# Design review: a nanobody against a Sphingobium EthD domain-containing protein

The target was an EthD domain-containing protein from Sphingobium, or possibly one domain of it: MFKLIGLLKKRGDVDFEYFKDYYENKHAPYASEVLPVGRDYRRNYVKRLRVNGVEVDDAFEYDVVTEMWFDDEAGYEKFAAAMANDEIRRNIISDEEKFLDRSKSVIMIVEECGSK

The starting binder was a nanobody (VHH) of 126 residues: QVQLVESGGGPVEAGGSLRLSCAASGRTSSILTMAWFRQAPGKEREFLSVLNLLFGTTSIADSVKGRFTMSRDPAKITVYLQMNGLKPEDTAVYYCAASNVWNYQGGGNSGGYDDWGQGTQVTVSS

The site combined target strands, chiefly Val106 to Ile109, with helices bearing nonpolar residues such as Phe79, Met83 and Ile93 and charged ones such as Glu73, Arg89 and Arg102. The nanobody's CDR3 loop paired backbone to backbone with the target's Ile107 and Ile109, CDR1 lay against the same strand, and CDR2 reached the helices. Numbering is sequential along each chain and follows no antibody scheme.

All structures and changes in binding were computed, and none was checked by experiment. Each mutant was made from the best design at that point, called the template.

## The nonpolar patch between helices and strand

The first mutant carried phenylalanine in place of Leu32 and tyrosine in place of Phe55. Leu32, in CDR1, had rested on target Ile107, Met108 and Ile109, and Phe55, in CDR2, on target Met83, Ile93 and Ile107. Introduced into this binder, the pair was a large setback for predicted binding. The complex could not be modelled reliably, so no contacts explained the loss or divided it between the mutations.

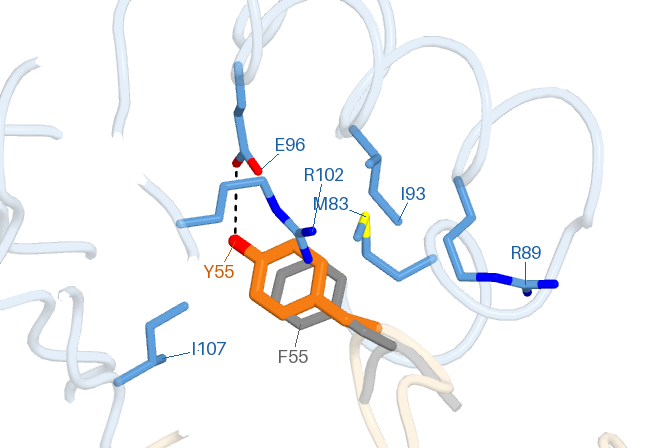
Tyrosine (orange) in place of binder Phe55 (gray), with target residues in blue, including Met83, Ile93 and Ile107. Here and below, any dashes link polar atoms that lie close in one sampled model; some don't hold up in repeat predictions, and the text doesn't count them.

Next came phenylalanine in place of Leu54 and leucine in place of Asn103. Leu54, in CDR2, had touched the helical target residues Phe79, Ala80 and Met83, while Asn103, in CDR3, had touched target Val106. With both applied, modelled binding was greatly reduced. Again no dependable binding arrangement emerged. A ring at 54 may have fitted poorly against the helix, but neither mutation was tested alone.

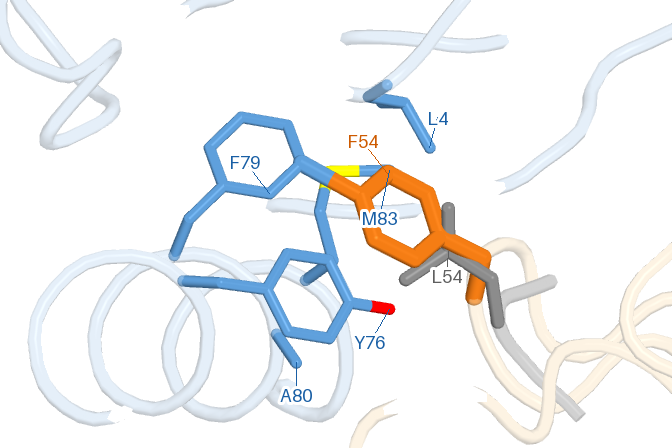
Phenylalanine in place of binder Leu54, with target Phe79, Ala80 and Met83.

Another mutant put leucine in place of both Phe55 and Trp102. Phe55 had sat among target Met83, Ile93 and Ile107, and Trp102, in CDR3, had shared a backbone hydrogen bond with that same Ile107. The computed outcome was a less stable complex. Leu102 kept the bond and lay against Ile107. Leu55 made a backbone hydrogen bond to target Arg89 but none of the ring's nonpolar contacts, and binder Asn103 left target Val106. The smaller side chains probably filled the interface less well, though their shares were unclear.

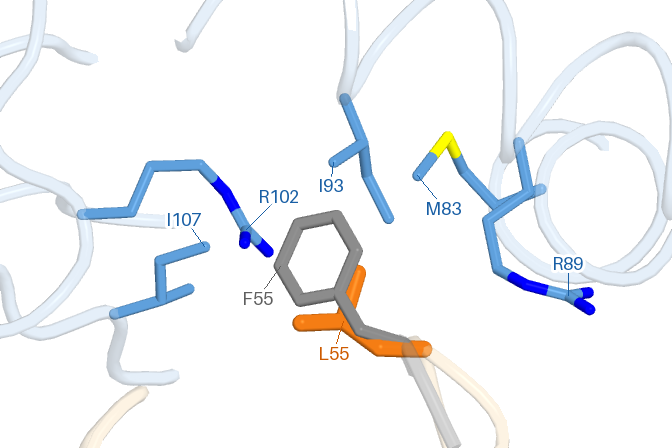
Leucine in place of binder Phe55, with target Met83, Arg89, Ile93 and Ile107.

## Around target Arg89 and Arg102

Glutamate in place of Thr57 altered a CDR2 position that had made no lasting contact with the target. This mutation appeared to leave predicted affinity much higher. Glu57 formed a salt bridge with target Arg102, and pairing those opposite charges probably outweighed a new, potentially repulsive approach of binder Arg72 to target Arg89. The mutant became the template.

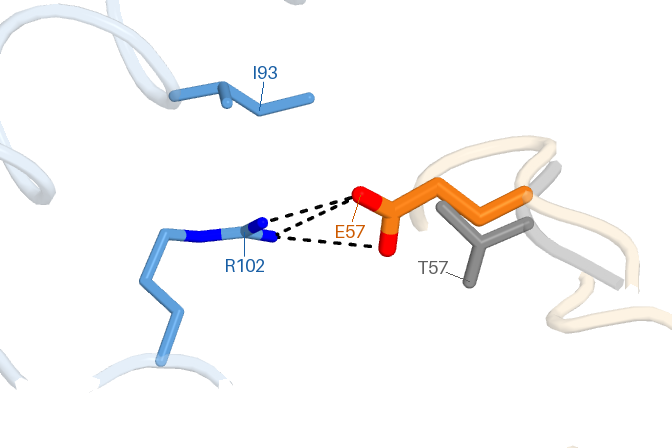
Glutamate in place of binder Thr57, with target Ile93 and Arg102.

Asparagine in place of Gly56 was then combined with alanine in place of Tyr104. Gly56, in CDR2, had only grazed target Arg89. Tyr104, in CDR3, had hydrogen-bonded to target Arg102, lain against Arg102, Ser103 and Ser105, and paired with the backbone of Ser105. The prediction was that this mutant, if tested, should come out ahead of the template.

Asn56 settled against target Arg89, while Ala104 touched target Ser103 and Lys104 and kept the backbone bond. Binder Phe55 gained contact with target Glu96, and binder Arg72 no longer sat close to Arg89. Closer packing or reduced repulsion could have contributed, but neither mutation could be credited separately. Both were carried forward with Glu57 as the new template.

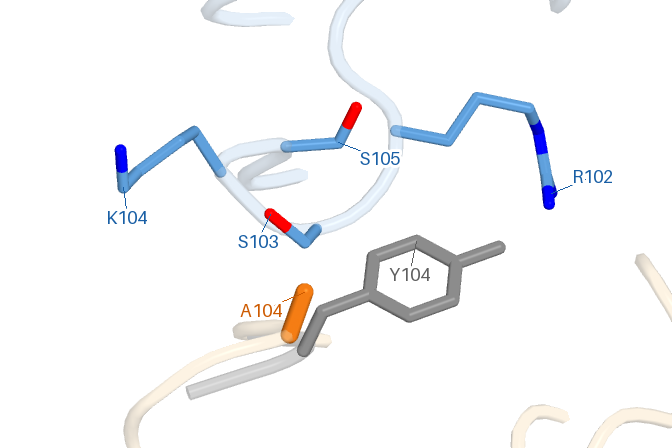
Alanine in place of binder Tyr104, with target Arg102, Ser103, Lys104 and Ser105.

## CDR3 along the target strand

Leucine in place of Trp102 was next tried alone. In this template, the tryptophan both leaned on target Ile107 and bonded to its backbone. Introduced here, leucine was a setback for predicted binding. It preserved both interactions, but binder Leu32, Leu54 and Val101 lost touch with target Leu4, Ala80 and Met108, respectively. The broad indole ring may therefore have helped to seat the surrounding loops.

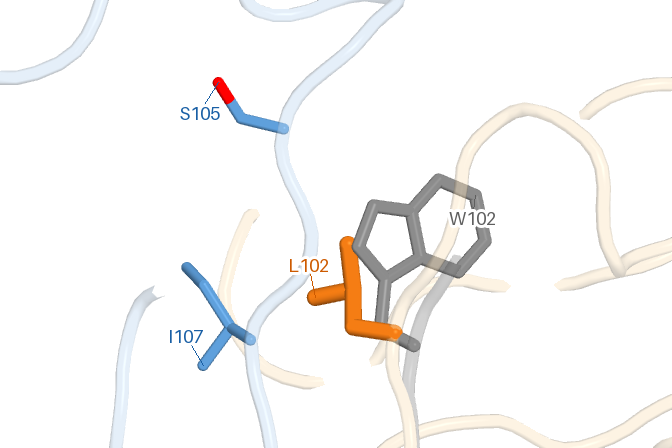
Leucine in place of binder Trp102, with target Ser105 and Ile107.

A related mutant joined proline in place of Asn100 to leucine in place of Trp102, the partner of target Ile107. Asn100 had held the backbone of target Ile109 through both its own backbone and its side chain. With these mutations applied, binding was expected to be reduced. The backbone pairing survived at both positions, but proline had no side-chain amide with which to bond to Ile109. Binder Leu54 gained target Ile107, while contacts with target Leu4, Ala80 and Ser103 were lost. Since Leu102 had been unfavorable alone, the cost of proline remained uncertain.

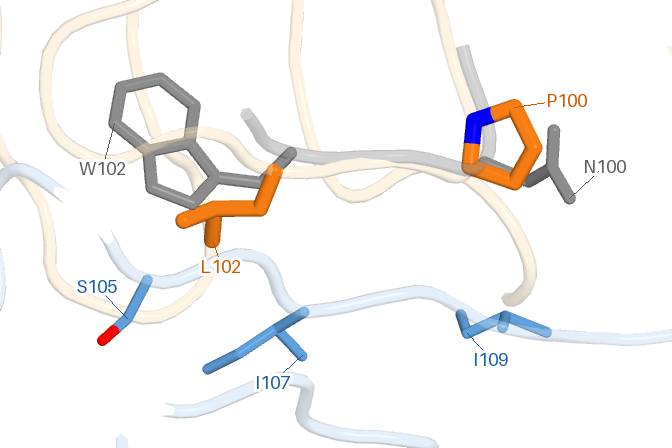
Proline in place of binder Asn100 and leucine in place of Trp102, with target Ser105, Ile107 and Ile109.

## CDR1 and CDR2 at the nonpolar patch

Tyrosine in place of Phe55 was now made by itself. The phenylalanine had contacted target Met83, Ile93, Glu96 and Ile107, with a backbone hydrogen bond to Arg89. The computed outcome was a complex of about unchanged stability, and the template was retained. Tyr55 kept those contacts and added a hydrogen bond to Glu96, which perhaps only repaid the cost of taking its hydroxyl out of water. Elsewhere, binder Ala104 gained packing against target Ser105, and binder Leu32 left target Leu4.

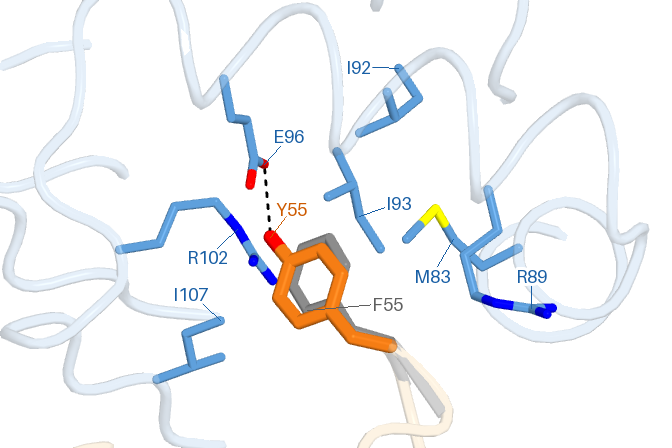
Tyrosine in place of binder Phe55, with target Met83, Arg89, Ile93, Glu96 and Ile107.

Phenylalanine in place of Asn52, a CDR2 residue with no persistent target partner, was then paired with tyrosine in place of Phe55. The pair seemed to leave predicted affinity about where it was. Phe52 reached target Ile107, while Tyr55 exchanged Ile107 for target Arg102 and again bonded to Glu96. Binder Ser29 traded its hydrogen bond to target Glu73 for contact with target Phe2. Contacts had apparently been redistributed with little net gain, and neither mutation was kept.

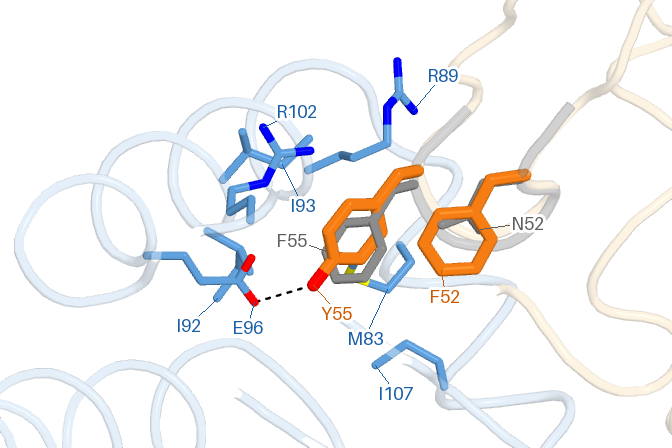
Phenylalanine in place of binder Asn52 and tyrosine in place of Phe55, with target Met83, Glu96, Arg102 and Ile107.

The following mutant had phenylalanine in place of Leu32 and tryptophan in place of Glu57. Leu32 had nestled against target Leu4, Ile107, Met108 and Ile109, and Glu57 had paired with target Arg102. If tested, this mutant was expected to finish far behind the template. Trp57 lay against Arg102 without complementing its charge, and Phe32 lost Met108. Binder Ser30, Phe55 and Asn56 also shed contacts, although Ser29 gained target Phe2. The missing salt bridge was a likely contributor. Phe32 had now appeared in two heavily penalized mutants, which made it suspect without isolating its effect.

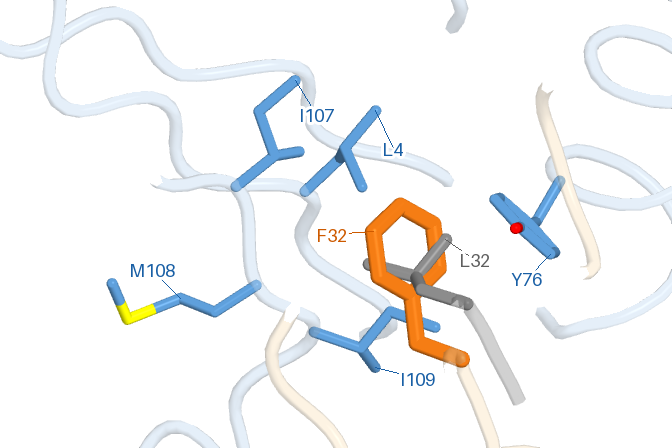
Phenylalanine in place of binder Leu32, with target Leu4, Ile107, Met108 and Ile109.

Tyrosine in place of Leu54 changed the residue that had rested on target Phe79, Ala80 and Met83. In this binder, it was a setback for modelled binding. Tyr54 kept Phe79 and Met83 and reached target Leu4 and Ile107, but gave up Ala80, and binder Leu32 lost Leu4. Leucine probably matched the helix surface better than a long, flat ring with a polar tip, despite the ring's wider reach.

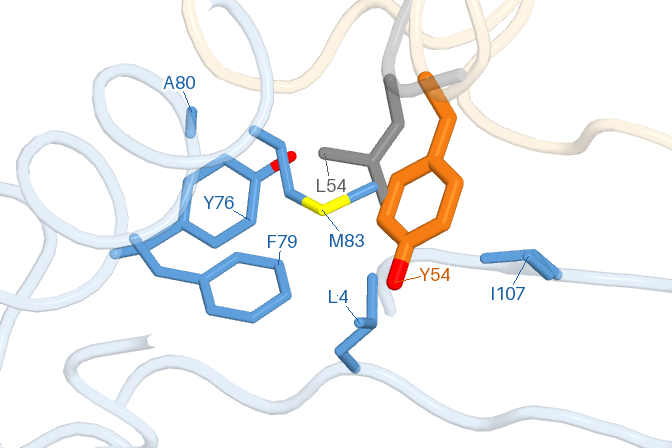
Tyrosine in place of binder Leu54, with target Leu4, Phe79, Ala80, Met83 and Ile107.

## CDR3 beside target Ser103 and Lys104

Leucine in place of Ala104 enlarged a residue that had touched target Ser103 and Lys104 and bonded to the backbone of Ser105. With it applied, predicted binding was sharply reduced. Leu104 merely brushed Ser103, and the backbone bond disappeared. Binder Gln105 also left target Lys104, and binder Phe55 and Leu32 lost target Glu96 and Leu4, respectively. Because the original tyrosine had maintained the backbone bond, leucine's branched shape was a likelier cause than size alone.

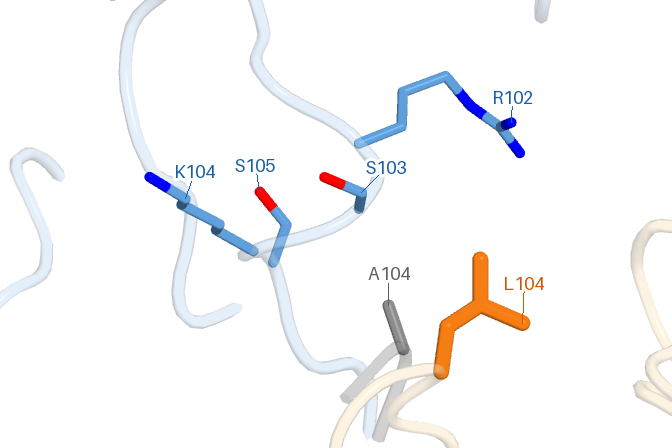
Leucine in place of binder Ala104, with target Ser103, Lys104 and Ser105.

Arginine in place of Gln105 put a positive charge on the neighboring residue, which had lain against target Lys104. The predicted outcome was essentially unchanged stability. Arg105 kept that contact and formed a salt bridge with target Glu61, but its charge sat near that of Lys104. Attraction and repulsion may have cancelled, and the template kept its glutamine.

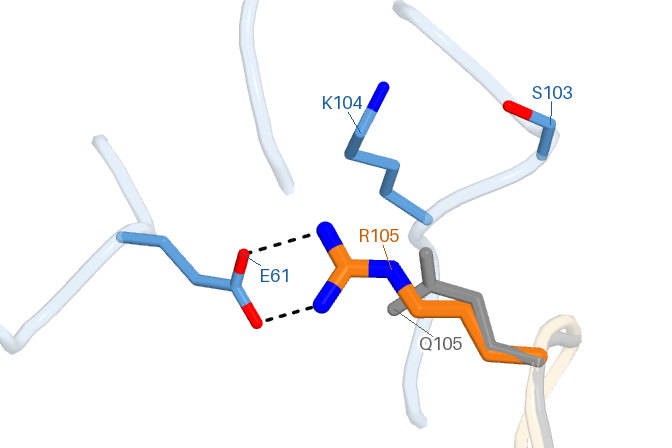
Arginine in place of binder Gln105, with target Glu61, Ser103 and Lys104.

## The rim and center of the interface

In CDR1, leucine was tried in place of Ser30, which had touched target Ile109. This appeared to leave computed affinity where it was. Leu30 contacted target Phe2 instead, and binder Arg27 gained packing against target Glu73. Exchanging one nonpolar partner for another presumably offered little, and the mutation was not carried forward.

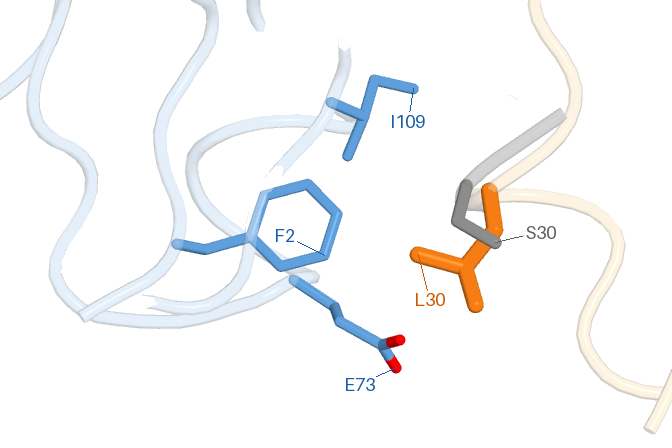
Leucine in place of binder Ser30, with target Phe2, Glu73 and Ile109.

Isoleucine in place of Leu54 came together with arginine in place of Ala104. Leu54 had covered target Phe79, Ala80 and Met83, and Ala104 had engaged target Ser103 through Ser105. If tested, the mutant was predicted to fall behind the template. Ile54 touched target Leu4 and Met83 but neither Phe79 nor Ala80. Arg104 retained Ser103, lost Lys104 and the backbone bond, and brought positive charge near target Arg102. Poorer packing at 54, disruption at 104, or both could have been responsible.

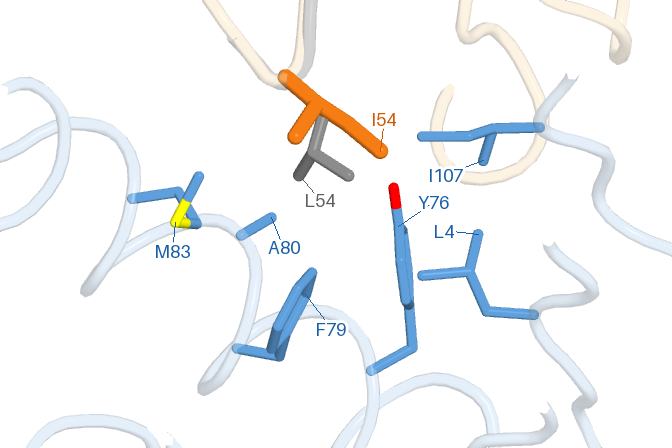
Isoleucine in place of binder Leu54, with target Leu4, Phe79, Ala80 and Met83.

Tyrosine in place of Phe55 was also combined with arginine in place of Gln105. Phe55 had sat among target Met83, Ile93, Glu96 and Ile107, and Gln105 against target Lys104. Introduced together, they were a neutral change for predicted binding. The hydrogen bond to target Glu96 and the salt bridge to target Glu61 both reappeared. These polar contacts probably gained little over interactions with water, and the template stood.

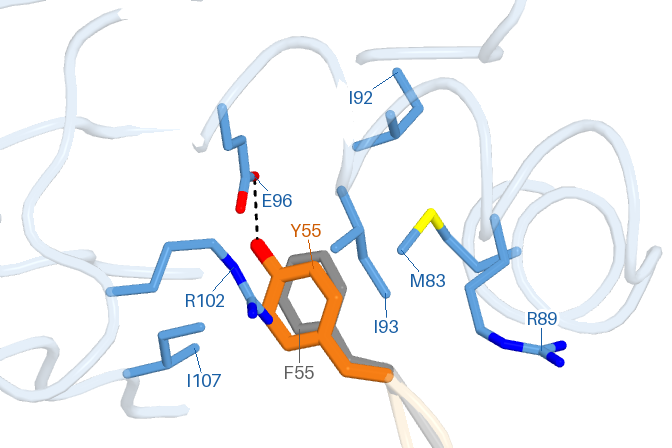
Tyrosine in place of binder Phe55, with target Met83, Ile93, Glu96 and Ile107.

Methionine in place of Leu32 brought an unbranched side chain to the position touching target Leu4, Ile107, Met108 and Ile109. With it applied, modelled binding was roughly maintained. Met32 held only Ile107 and Ile109, suggesting that a flexible nonpolar chain covering those residues was sufficient. Leucine stayed in the template.

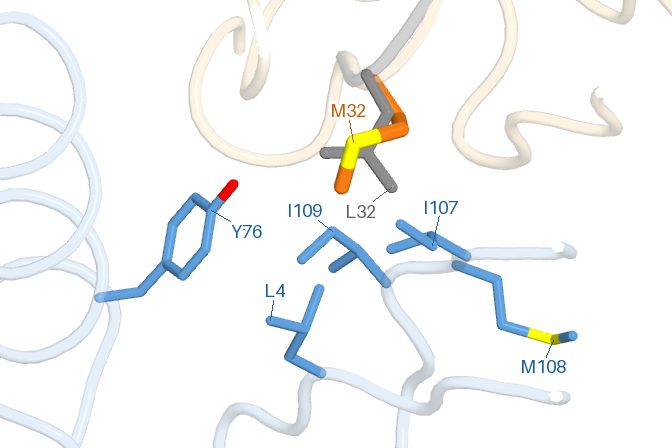
Methionine in place of binder Leu32, with target Leu4, Ile107, Met108 and Ile109.

Serine in place of Glu57 put a small, uncharged residue at the position paired with target Arg102. The computed outcome was a destabilized complex. Ser57 found no stable target partner, and binder Leu54 lost target Ala80. Like the original threonine, serine lacked both reach and charge, which supported the salt bridge as the source of glutamate's advantage.

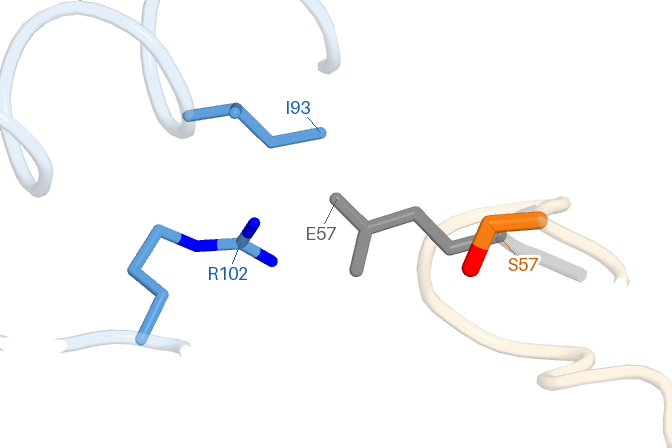
Serine in place of binder Glu57, with target Ile93 and Arg102.

## The interface as a whole

The best design carried asparagine in place of Gly56, glutamate in place of Thr57 and alanine in place of Tyr104. It was predicted to bind far better than the starting nanobody, and its interface was modelled with confidence.

Its sequence was: QVQLVESGGGPVEAGGSLRLSCAASGRTSSILTMAWFRQAPGKEREFLSVLNLLFNETSIADSVKGRFTMSRDPAKITVYLQMNGLKPEDTAVYYCAASNVWNAQGGGNSGGYDDWGQGTQVTVSS

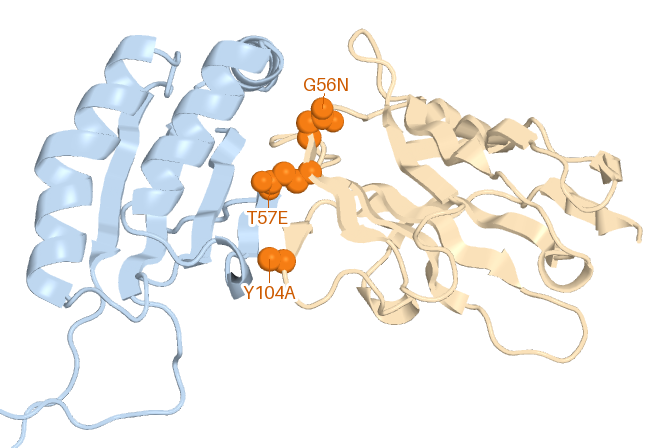
The whole final complex, with the target pale blue, the binder pale orange and the side chains that differ from the start as orange spheres.

The predictions most clearly favored glutamate at binder position 57, within reach of target Arg102. Across the nonpolar patch, they favored leucine at 54 against target Phe79, Ala80 and Met83, phenylalanine or tyrosine at 55 against Met83 and Ile93, and leucine or methionine at 32 against Ile107 and Ile109. In CDR3, they favored tryptophan at 102 and intact backbone pairing from binder positions 100, 102 and 104 to target Ile109, Ile107 and Ser105. Alanine at 104 and asparagine at 56 were favored as a pair.

The predictions argued against removing the charge at 57, and against tyrosine at 54 or leucine at 102 or 104. Phenylalanine at 32 or 54, isoleucine at 54, leucine at 55 or 103, proline at 100 and arginine at 104 were also doubtful, though seen only alongside other mutations. New contacts from positions 30, 52, 55 and 105 brought no clear predicted gain, so an added contact was not enough by itself to favor a mutation.